# Building a minibinder along the strand edges of a dioxygenase domain

An exposed β-strand poses a chemical problem: its backbone offers hydrogen bonds, but water satisfies those too, so a partner must also suit the side chains around it. This site, on a bacterial Fe2OG dioxygenase domain-containing protein, has two stretches of strand bordered by greasy and charged residues. All structures and binding outcomes here are computational predictions, not experimental measurements.

Target sequence: MIIVIANVLDSQEVAALRAATERLEFVDGKTTAGRYAKDVKQNLQAKPSKALEAQFEKVRTALRDNEVFRAAARPSKFARMLLSRYRSGMEYGLHVDDPYMNGNRTDLSFTLPLSDPEDYDGGGLVIDDGIEERVIRLAAGDAVLYSTSALHRVEPVTRGERMAFVGWVTSRVRDPARREVLYDLDVAASEIFATQGKTPAFDRLFKAKSNLYRMWGDD

Starting binder, 67 residues: MIRVFLYKNNIKLTYLLSKPIGRILSLEMKRKDNVYYFIVKDDDGKKYLIILTIEDGEITEYKFKEL

This is the structural model for those sequences.
Amino acid sequence: MIIVIANVLDSQEVAALRAATERLEFVDGKTTAGRYAKDVKQNLQAKPSKALEAQFEKVRTALRDNEVFRAAARPSKFARMLLSRYRSGMEYGLHVDDPYMNGNRTDLSFTLPLSDPEDYDGGGLVIDDGIEERVIRLAAGDAVLYSTSALHRVEPVTRGERMAFVGWVTSRVRDPARREVLYDLDVAASEIFATQGKTPAFDRLFKAKSNLYRMWGDD
Amino acid sequence: MIRVFLYKNNIKLTYLLSKPIGRILSLEMKRKDNVYYFIVKDDDGKKYLIILTIEDGEITEYKFKEL
């Protein structure tokens, strides 16, 4: 399941974060690549600093406050975050993310662009779910959320610059299929409540969803 | 499957069109103020431009065009 969330950051928040990146130092992105991803990673990333951490905290706060992100990811922790940059000729070849980062499970990944699609050519996020490829290009301040179990890549950037926050999330529900079940039950319960109010049918559905979350949820 | 959320609304782009389209394989999304532009490509290789106007969390207007 691939989830696109519009307007996680508004245009003013995006402009502020873009301006803040001008004070950051960027280094070779291979420094955080897993063993087998290193040879296919051709990008830059922001060097750790207090200024970068302040930007990461703004992104984390915006995601934690987003109702869709909370319901879809059921986040426990942010395992890691990077600020990535691709210039013309840069790409990230096909890989799967490490299952653990900084001692935390990586159950989901997100990308939150600071570039708009018109600022660059190519640079699509390609997600392979084992059936077919999906290609995603988002507006700045939007986010895409997907399972770390998927192979993925960044297509070559052929013009301009692609800059984005990339992060990894530990979910309270590690199984992506179980996350989708819980999400669909939440939507169904919300729709029934909105049209019919608190009925016995709503109470049974909400009980079932709540008890599945008790059975499948981790700390 | 690609699920798109504008605010709280799950927008099923395949159901907004006046004619059936295949599964969405490519999504480009741009926004300007309260107007959202989607360029989608389906599994038949057909491309569509979808334009949504959102007011108070609701779709108030939509347009689409096969490209």
């Amino acid at each position: 399941m691939i989830i696109v969330i519009a307007n996680v950051l508004d245009s003013q928040e995006v402009a502020a974060l873009r301006a803040a990146t001008e004070r950051l130092e960027f280094v070779d992105g291979k420094t955080t690549a897993g063993r087998y991803a290193k040879d296919v990673k051709q990008n830059l990333q922001a060097k750790p600093s207090k200024a970068l951490e302040a930007q990461f905290e703004k992104v984390r706060t915006a995601l934690r406050d987003n109702e869709v992100f909370r319901a879809a990811a059921r986040p426990s922790k942010f395992a890691r975050m990077l600020l990535s940059r691709y210039r013309s000729g840069m790409e990230y070849g096909l890989h799967v993310d490490d299952p653990y980062m900084n001692g935390n499970r990586t159950d989901l990944s997100f990308t939150l662009p600071l570039s708009d699609p018109e600022d660059y050519d190519g640079g699509g996020l390609v997600i392979d779910d084992g059936i077919e490829e999906r290609v995603i290009r988002l507006a700045a301040g939007d986010a895409v959320l997907y399972s770390t179990s998927a192979l993925h890549r960044v297509e070559p950037v052929t013009r301009g610059e692609r800059m984005a926050f990339v992060g990894w999330v530990t979910s309270r529900v590690r199984d992506p299929a179980r996350r989708e079940v819980l999400y669909d039950l939440d939507v169904a319960a919300s729709e029934i409540f909105a049209t019919q109010g608190k009925t016995p049918a709503f109470d049974r559905l909400f009980k079932a969803k709540s008890n599945l979350y008790r059975m499948w949820g981790d700390d | 499957m690609i699920r798109v959320f504008l605010y709280k609304n799950n927008i099923k782009l395949t159901y907004l069109l006046s004619k059936p389209i295949g599964r969405i394989l490519s999504l480009e999304m741009k926004r300007k103020d309260n107007v959202y532009y989607f360029i989608v490509k389906d599994d038949d290789g057909k491309k569509y431009l979808i334009i949504l106007t959102i007011e108070d969390g609701e779709i108030t207007e939509y347009k689409f065009k096969e490209l």

The binder initially pairs its first strand and the loop preceding it with target residues 2 to 6, and its second strand with target residues 135 to 139. Each variant makes one replacement in the baseline, the best design so far.

## The paired strands and the binder's N-terminus

Binder Leu25, in the second strand, rests against target Glu132 and Arg134 and pairs its backbone with Val135. What happens to binding in the L25Y variant?

It is predicted to go down, so the baseline stands. Tyrosine keeps the backbone pairing but lies against target Glu133 and Val135 instead. The ring may be too bulky for the spot leucine occupies.

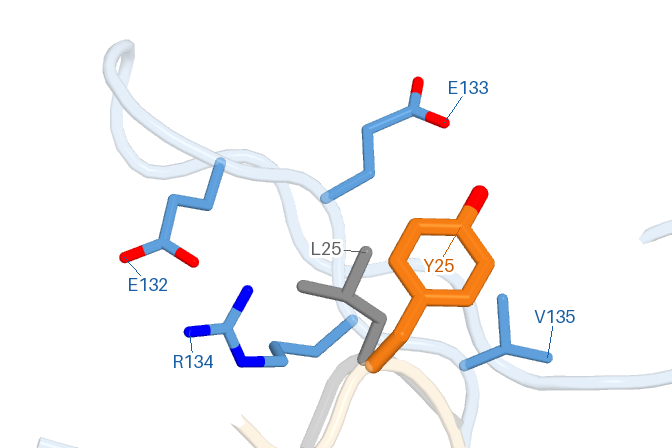
L25Y beside target Glu132 to Val135, with the old side chain gray, the new one orange and target residues blue. In every panel, a dashed line is a polar contact in that particular model; the text goes by what most predictions agree on, which may be fewer bonds.

Further along, binder Met29 touches target Ala6, Leu138 and Asp142, and its backbone bonds to Arg137 and Ala139. Would M29T help or hurt the interaction?

It is predicted to help, and M29T enters the baseline. Threonine gives up Ala6 but keeps Leu138 and the pairing, adding hydrogen bonds to Asp142 and the backbone of Ala139. A small, strand-favoring residue with a hydroxyl seems well suited to this partly polar corner.

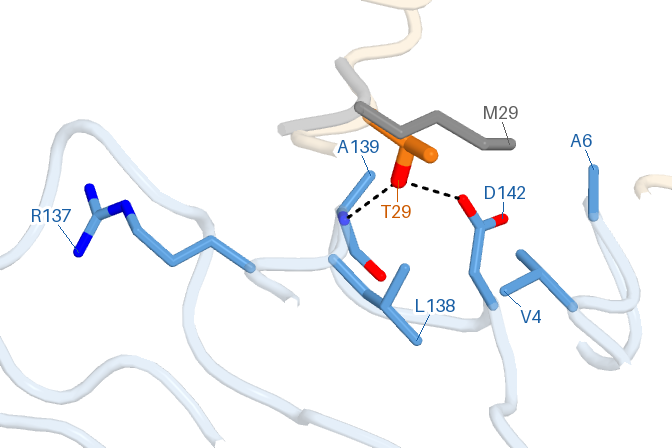
M29T among target Ala6, Leu138, Ala139 and Asp142.

In the first strand, binder Tyr7 lies against target Asn66 and makes a backbone bond with Ala6. Does Y7I raise, lower or preserve binding?

It preserves it in the model, and the baseline keeps tyrosine. Isoleucine loses both contacts and leans on target Asn7, which may be an even trade.

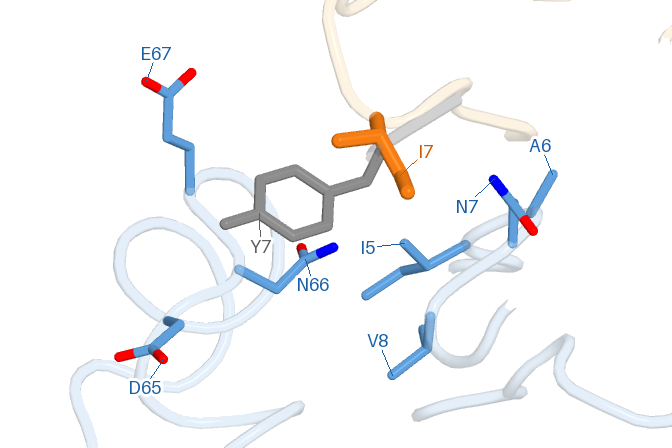
Y7I near target Ala6, Asn7 and Asn66.

Binder Leu25 now touches target Glu132 and still pairs with Val135. What would you expect L25F to do to binding strength?

Probably weaken it, by the prediction, so leucine stays. Phenylalanine retains only the backbone pairing, and a new salt bridge from binder Asp43 to target Arg134 does not compensate. Both aromatic replacements lose Glu132, suggesting that a ring fits poorly here.

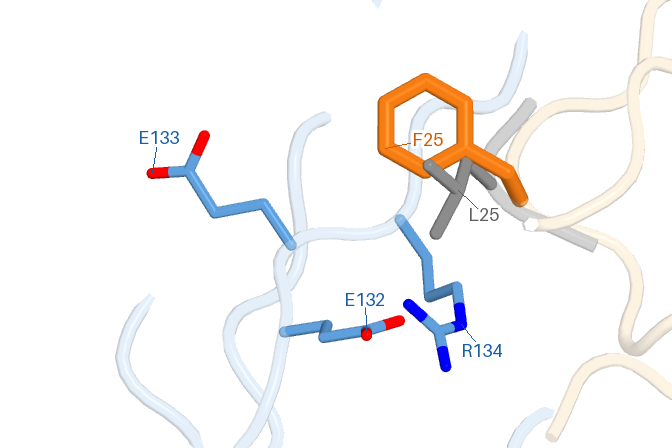
L25F beside target Glu132, Glu133 and Arg134.

Binder Arg3 forms salt bridges with target Glu180 and Asp184, while its backbone pairs with Ile2 and Val4. What happens to binding with R3H?

It is expected to stay put, and the replacement is not kept. Histidine loses the salt bridges, holds the pairing and settles against target Ile3. Charge pairs exposed to water often contribute little, which may be the case here.

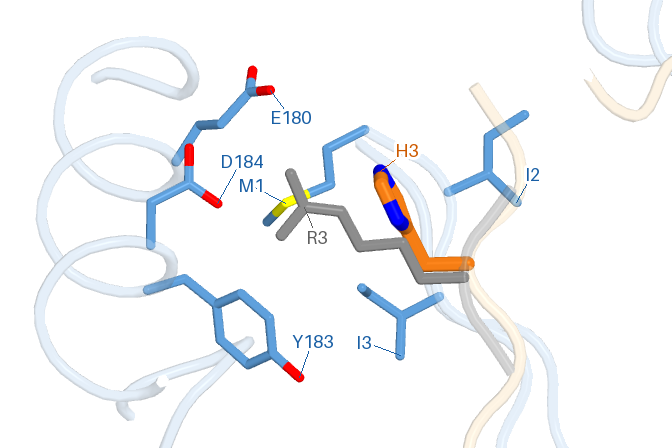
R3H near target Ile3, Glu180 and Asp184.

Binder Glu28, in the second strand, lies against target Pro117 and Arg137 and forms a salt bridge with the arginine. Would E28P help or hurt?

It is predicted to hurt badly, and is dropped. The model finds no reliable way to seat this variant. Proline removes the charge, lacks a backbone NH and probably distorts the strand between two residues that pair with the target.

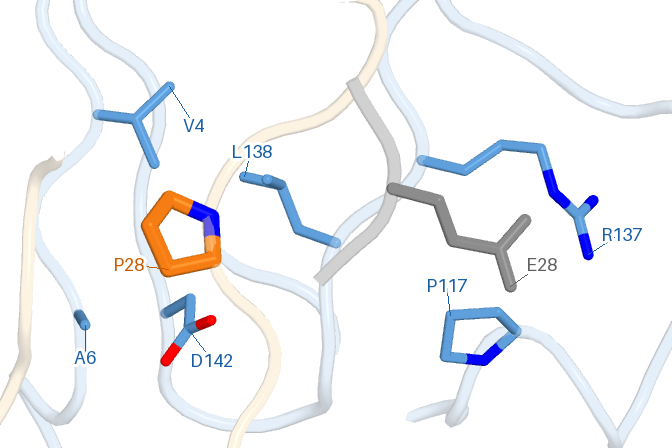
E28P laid onto the baseline's pose, near target Pro117, Arg137 and Leu138.

## The third strand, near target Ala6 and Asp142

Binder Tyr36 touches target Ala6 and Asn7 and hydrogen-bonds to the latter. Does Y36R raise, lower or preserve binding?

It raises predicted binding, and Y36R joins M29T in the baseline. Arginine keeps a hydrogen bond to Asn7 and adds a salt bridge to target Asp142. Binder Arg31 also gains bonds to target Asp142, Ser11 and the Leu9 backbone. A positive charge appears to suit this acidic, polar patch better than a ring does.

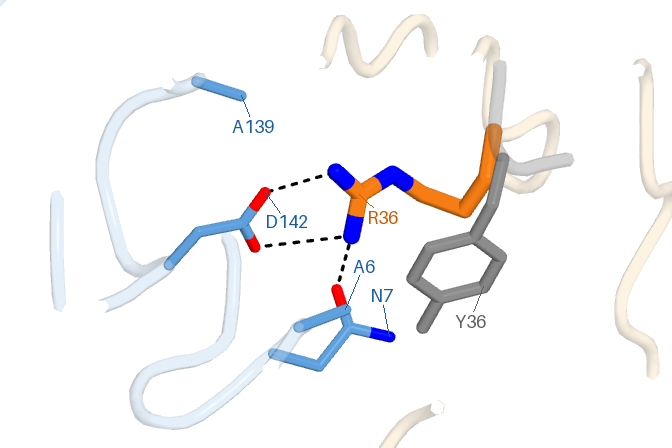
Y36R near target Ala6, Asn7 and Asp142.

Nearby, binder Phe38 sits against target Ala6. What should F38W do to binding strength?

The model expects it to weaken binding, so phenylalanine remains. Tryptophan only grazes Ala6, and binder Arg31 loses its links to target Ser11 and Asp142. The larger ring may disturb the local fit.

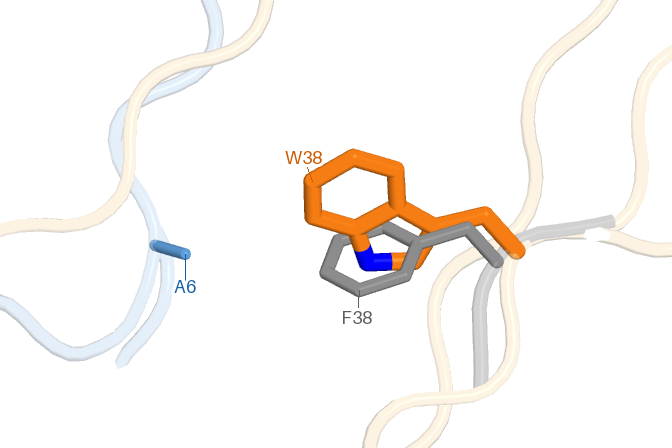
F38W beside target Ala6.

## The face toward the target's helices

Binder Phe5 nestles against target Ile3, Val68 and Tyr183, with its backbone paired to Val4 and Ala6. What happens to binding in the F5W variant?

Computed binding changes little, leaving the baseline as it is. Tryptophan keeps the pairing, Val68 and Tyr183, exchanges Ile3 for Val187 and hydrogen-bonds to Tyr183. This hydrophobic patch seems to accept either ring.

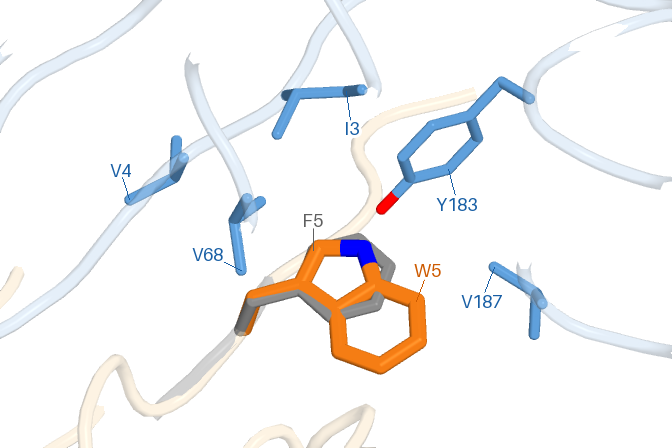
F5W among target Ile3, Val68, Tyr183 and Val187.

Binder Tyr15, in a loop, only brushes target Glu191. Would Y15H help or hurt?

Neither, by the prediction, and tyrosine stays. Histidine makes the same glancing contact, so there is probably little to gain or lose.

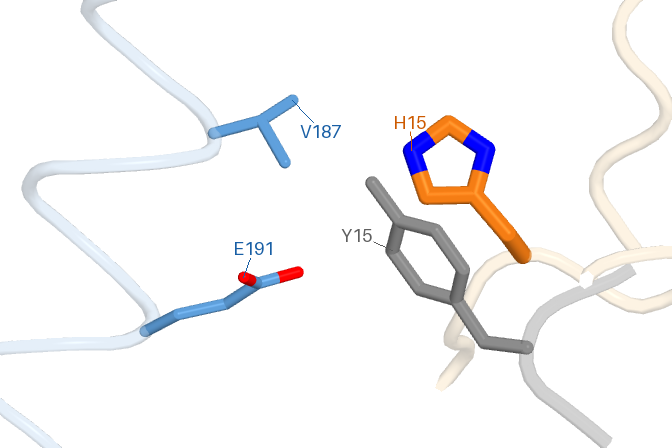
Y15H near target Val187 and Glu191, with the old binder laid onto the new pose.

Back at binder Phe5, whose ring meets target Ile3, Val68 and Tyr183, does F5N raise, lower or preserve binding?

It is expected to lower it, and is set aside. Asparagine keeps its backbone bonds but touches only Val68 of the three. Binder Tyr7 also loses its pairing with target Ala6, and a few new contacts elsewhere do not make up the difference. Alongside F5W, this suggests that the patch needs a large, mostly nonpolar cover.

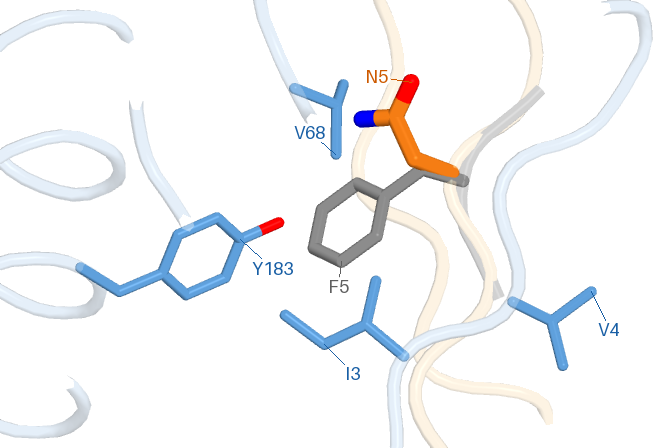
F5N near target Ile3, Val68 and Tyr183.

## The middle of the second strand and the rim around target Asn7

Binder Leu27 rests on target Val4 and pairs its backbone with Val135 and Arg137. What would you expect from L27D?

Much weaker binding is predicted, so leucine is retained. No dependable bound arrangement emerges. Aspartate favors strands poorly and would press a charge against a hydrophobic side chain, either of which could undo the pairing.

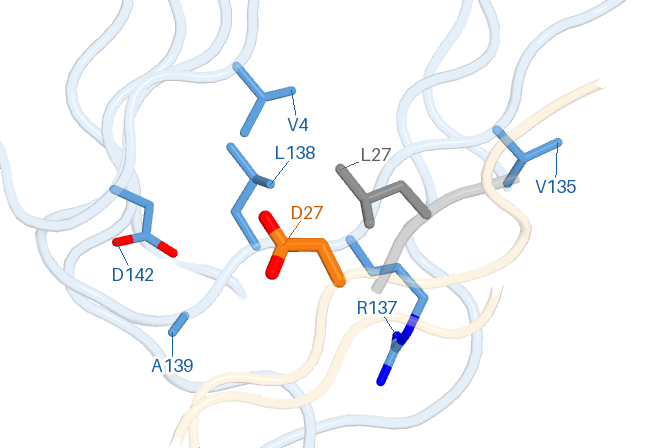
L27D laid onto the baseline's pose, near target Val4, Val135 and Arg137.

Binder Ile54, in the fourth strand, scarcely reaches target Asn7. What happens to binding with I54V?

It stays about level in the model, and the baseline is unchanged. Valine has no consistent contact with the target, and binder Phe38 slips off target Ala6. Position 54 seems peripheral to the interface.

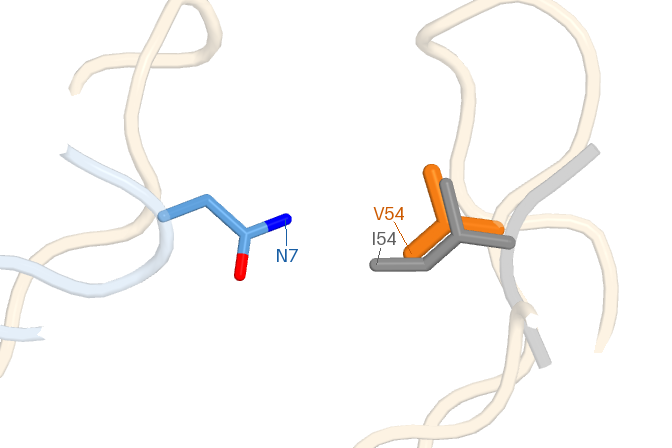
I54V near target Asn7.

Binder Glu28 still touches target Pro117 and holds its salt bridge to Arg137. Would E28L help or hurt?

It hurts in the model, so glutamate stays. Leucine touches both residues but cannot pair with the charge, a plausible cause of the decline. Binder Arg31 also loses target Asp142, and binder Phe38 loses target Ala6.

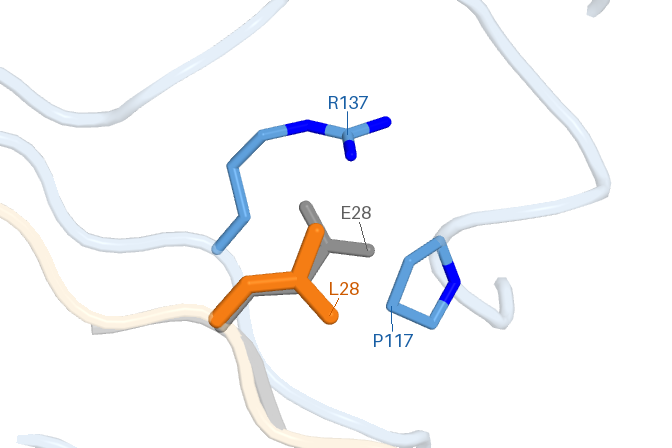
E28L against target Pro117 and Arg137.

E28P comes up again, this time replacing the glutamate beside target Pro117 and Arg137 in a baseline that carries Arg36. Does it raise, lower or preserve binding?

It lowers predicted binding sharply and is not kept. Once more the binder has no convincing placement, so the added arginine apparently cannot offset a lost charge and a distorted strand.

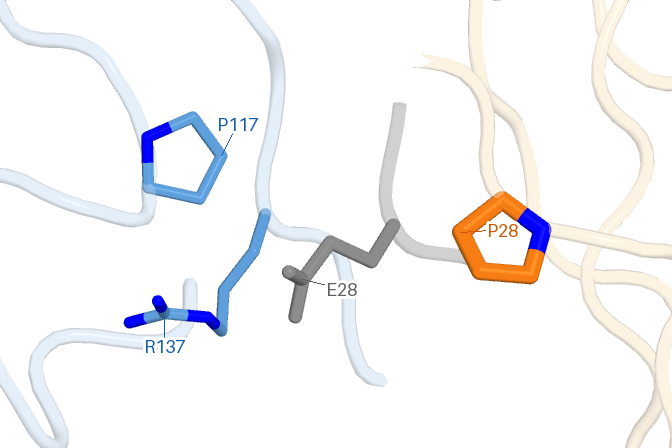
E28P laid onto the baseline's pose, beside target Pro117 and Arg137.

Binder Arg36 hydrogen-bonds to target Asn7 and forms a salt bridge with Asp142. What should R36W do to binding strength?

Probably weaken it, as modelled, and arginine remains. Tryptophan merely lies against Asn7, while binder Arg31 lets go of target Ser11 and Asp142. Arginine outperforms both rings tried here, which points to its charge and polar reach.

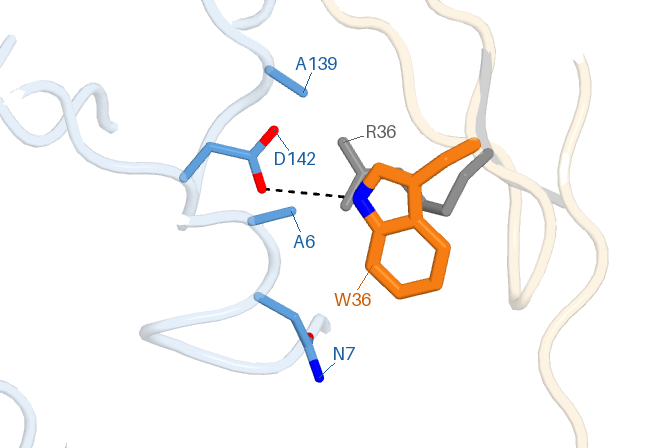
R36W near target Asn7 and Asp142.

What happens to binding when E28W replaces the binder glutamate that touches target Pro117 and bridges to Arg137?

It is expected to go down, so the baseline holds. Like leucine, tryptophan touches both residues without a salt bridge, and the same Arg31 and Phe38 contacts disappear. Even a ring able to stack on arginine seems a poor substitute for the negative charge.

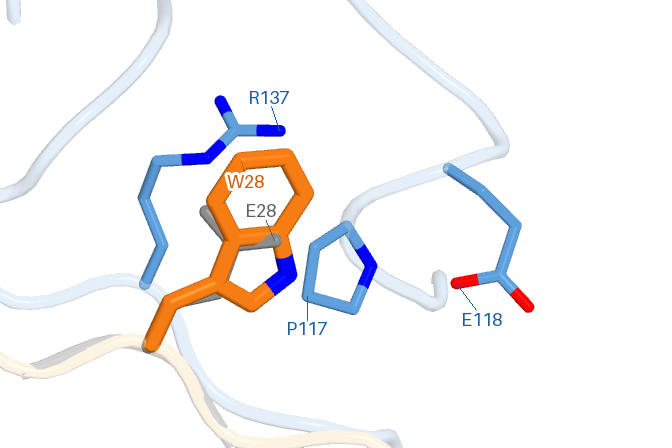
E28W near target Pro117, Glu118 and Arg137.

Binder Lys8, in the first strand, has no lasting contact with the target. Would K8Y help or hurt?

It is predicted to help greatly, and K8Y enters the baseline. Tyrosine lies against target Ala6 and Asn7, while binder Ile2 moves to contact target Met1 and Asp129. The first strand also slides by two residues: binder Tyr7 takes over the pairing with target Val4 and Ala6 and the patch of Ile3, Val68 and Tyr183, and binder Phe5 now pairs with target Ile2 and Val4. The gain may owe as much to this new register as to the ring's own contacts.

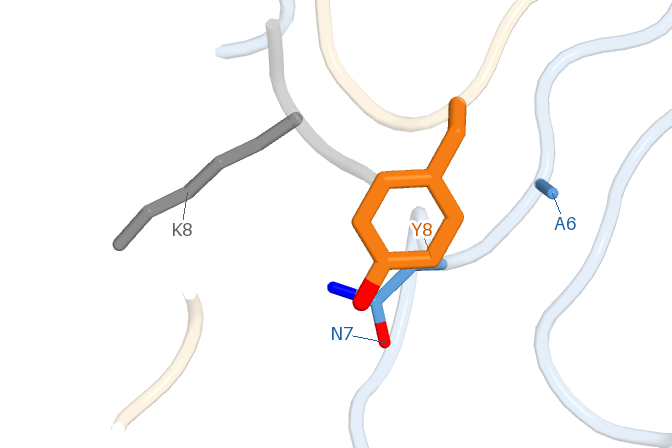
K8Y beside target Ala6 and Asn7, with the old binder laid onto the new pose.

## What this target wants

The best design carries K8Y+M29T+Y36R. It is predicted to bind far better than the start, and its interface is modelled with confidence.

Final sequence: MIRVFLYYNNIKLTYLLSKPIGRILSLETKRKDNVRYFIVKDDDGKKYLIILTIEDGEITEYKFKEL

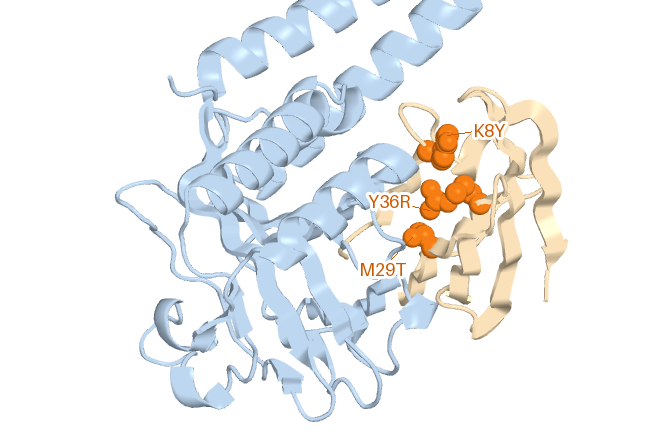
The whole final complex, with the target pale blue, the binder pale orange and side chains that differ from the start as orange spheres.

The predictions favor a binder that pairs with both target strands. In the binder's second strand, they prefer leucine to a ring at 25, a hydrophobic residue at 27 against target Val4, a negative charge at 28 facing target Arg137, and a small hydroxyl-bearing residue at 29 near target Asp142. In its third strand, they favor arginine at 36 for that same aspartate and phenylalanine at 38 against target Ala6.

In the first strand, they favor tyrosine at 8 and aromatic cover for target Ile3, Val68 and Tyr183, supplied in the end by binder Tyr7 and Phe5. Binder positions 3, 7, 15 and 54 each tolerate the one replacement tried, though all those variants precede the shift in register.

The predictions argue most strongly against proline at 28 and aspartate at 27. They also disfavor uncharged side chains at 28, tryptophan at 36 or 38, and a small polar residue over the target's hydrophobic patch.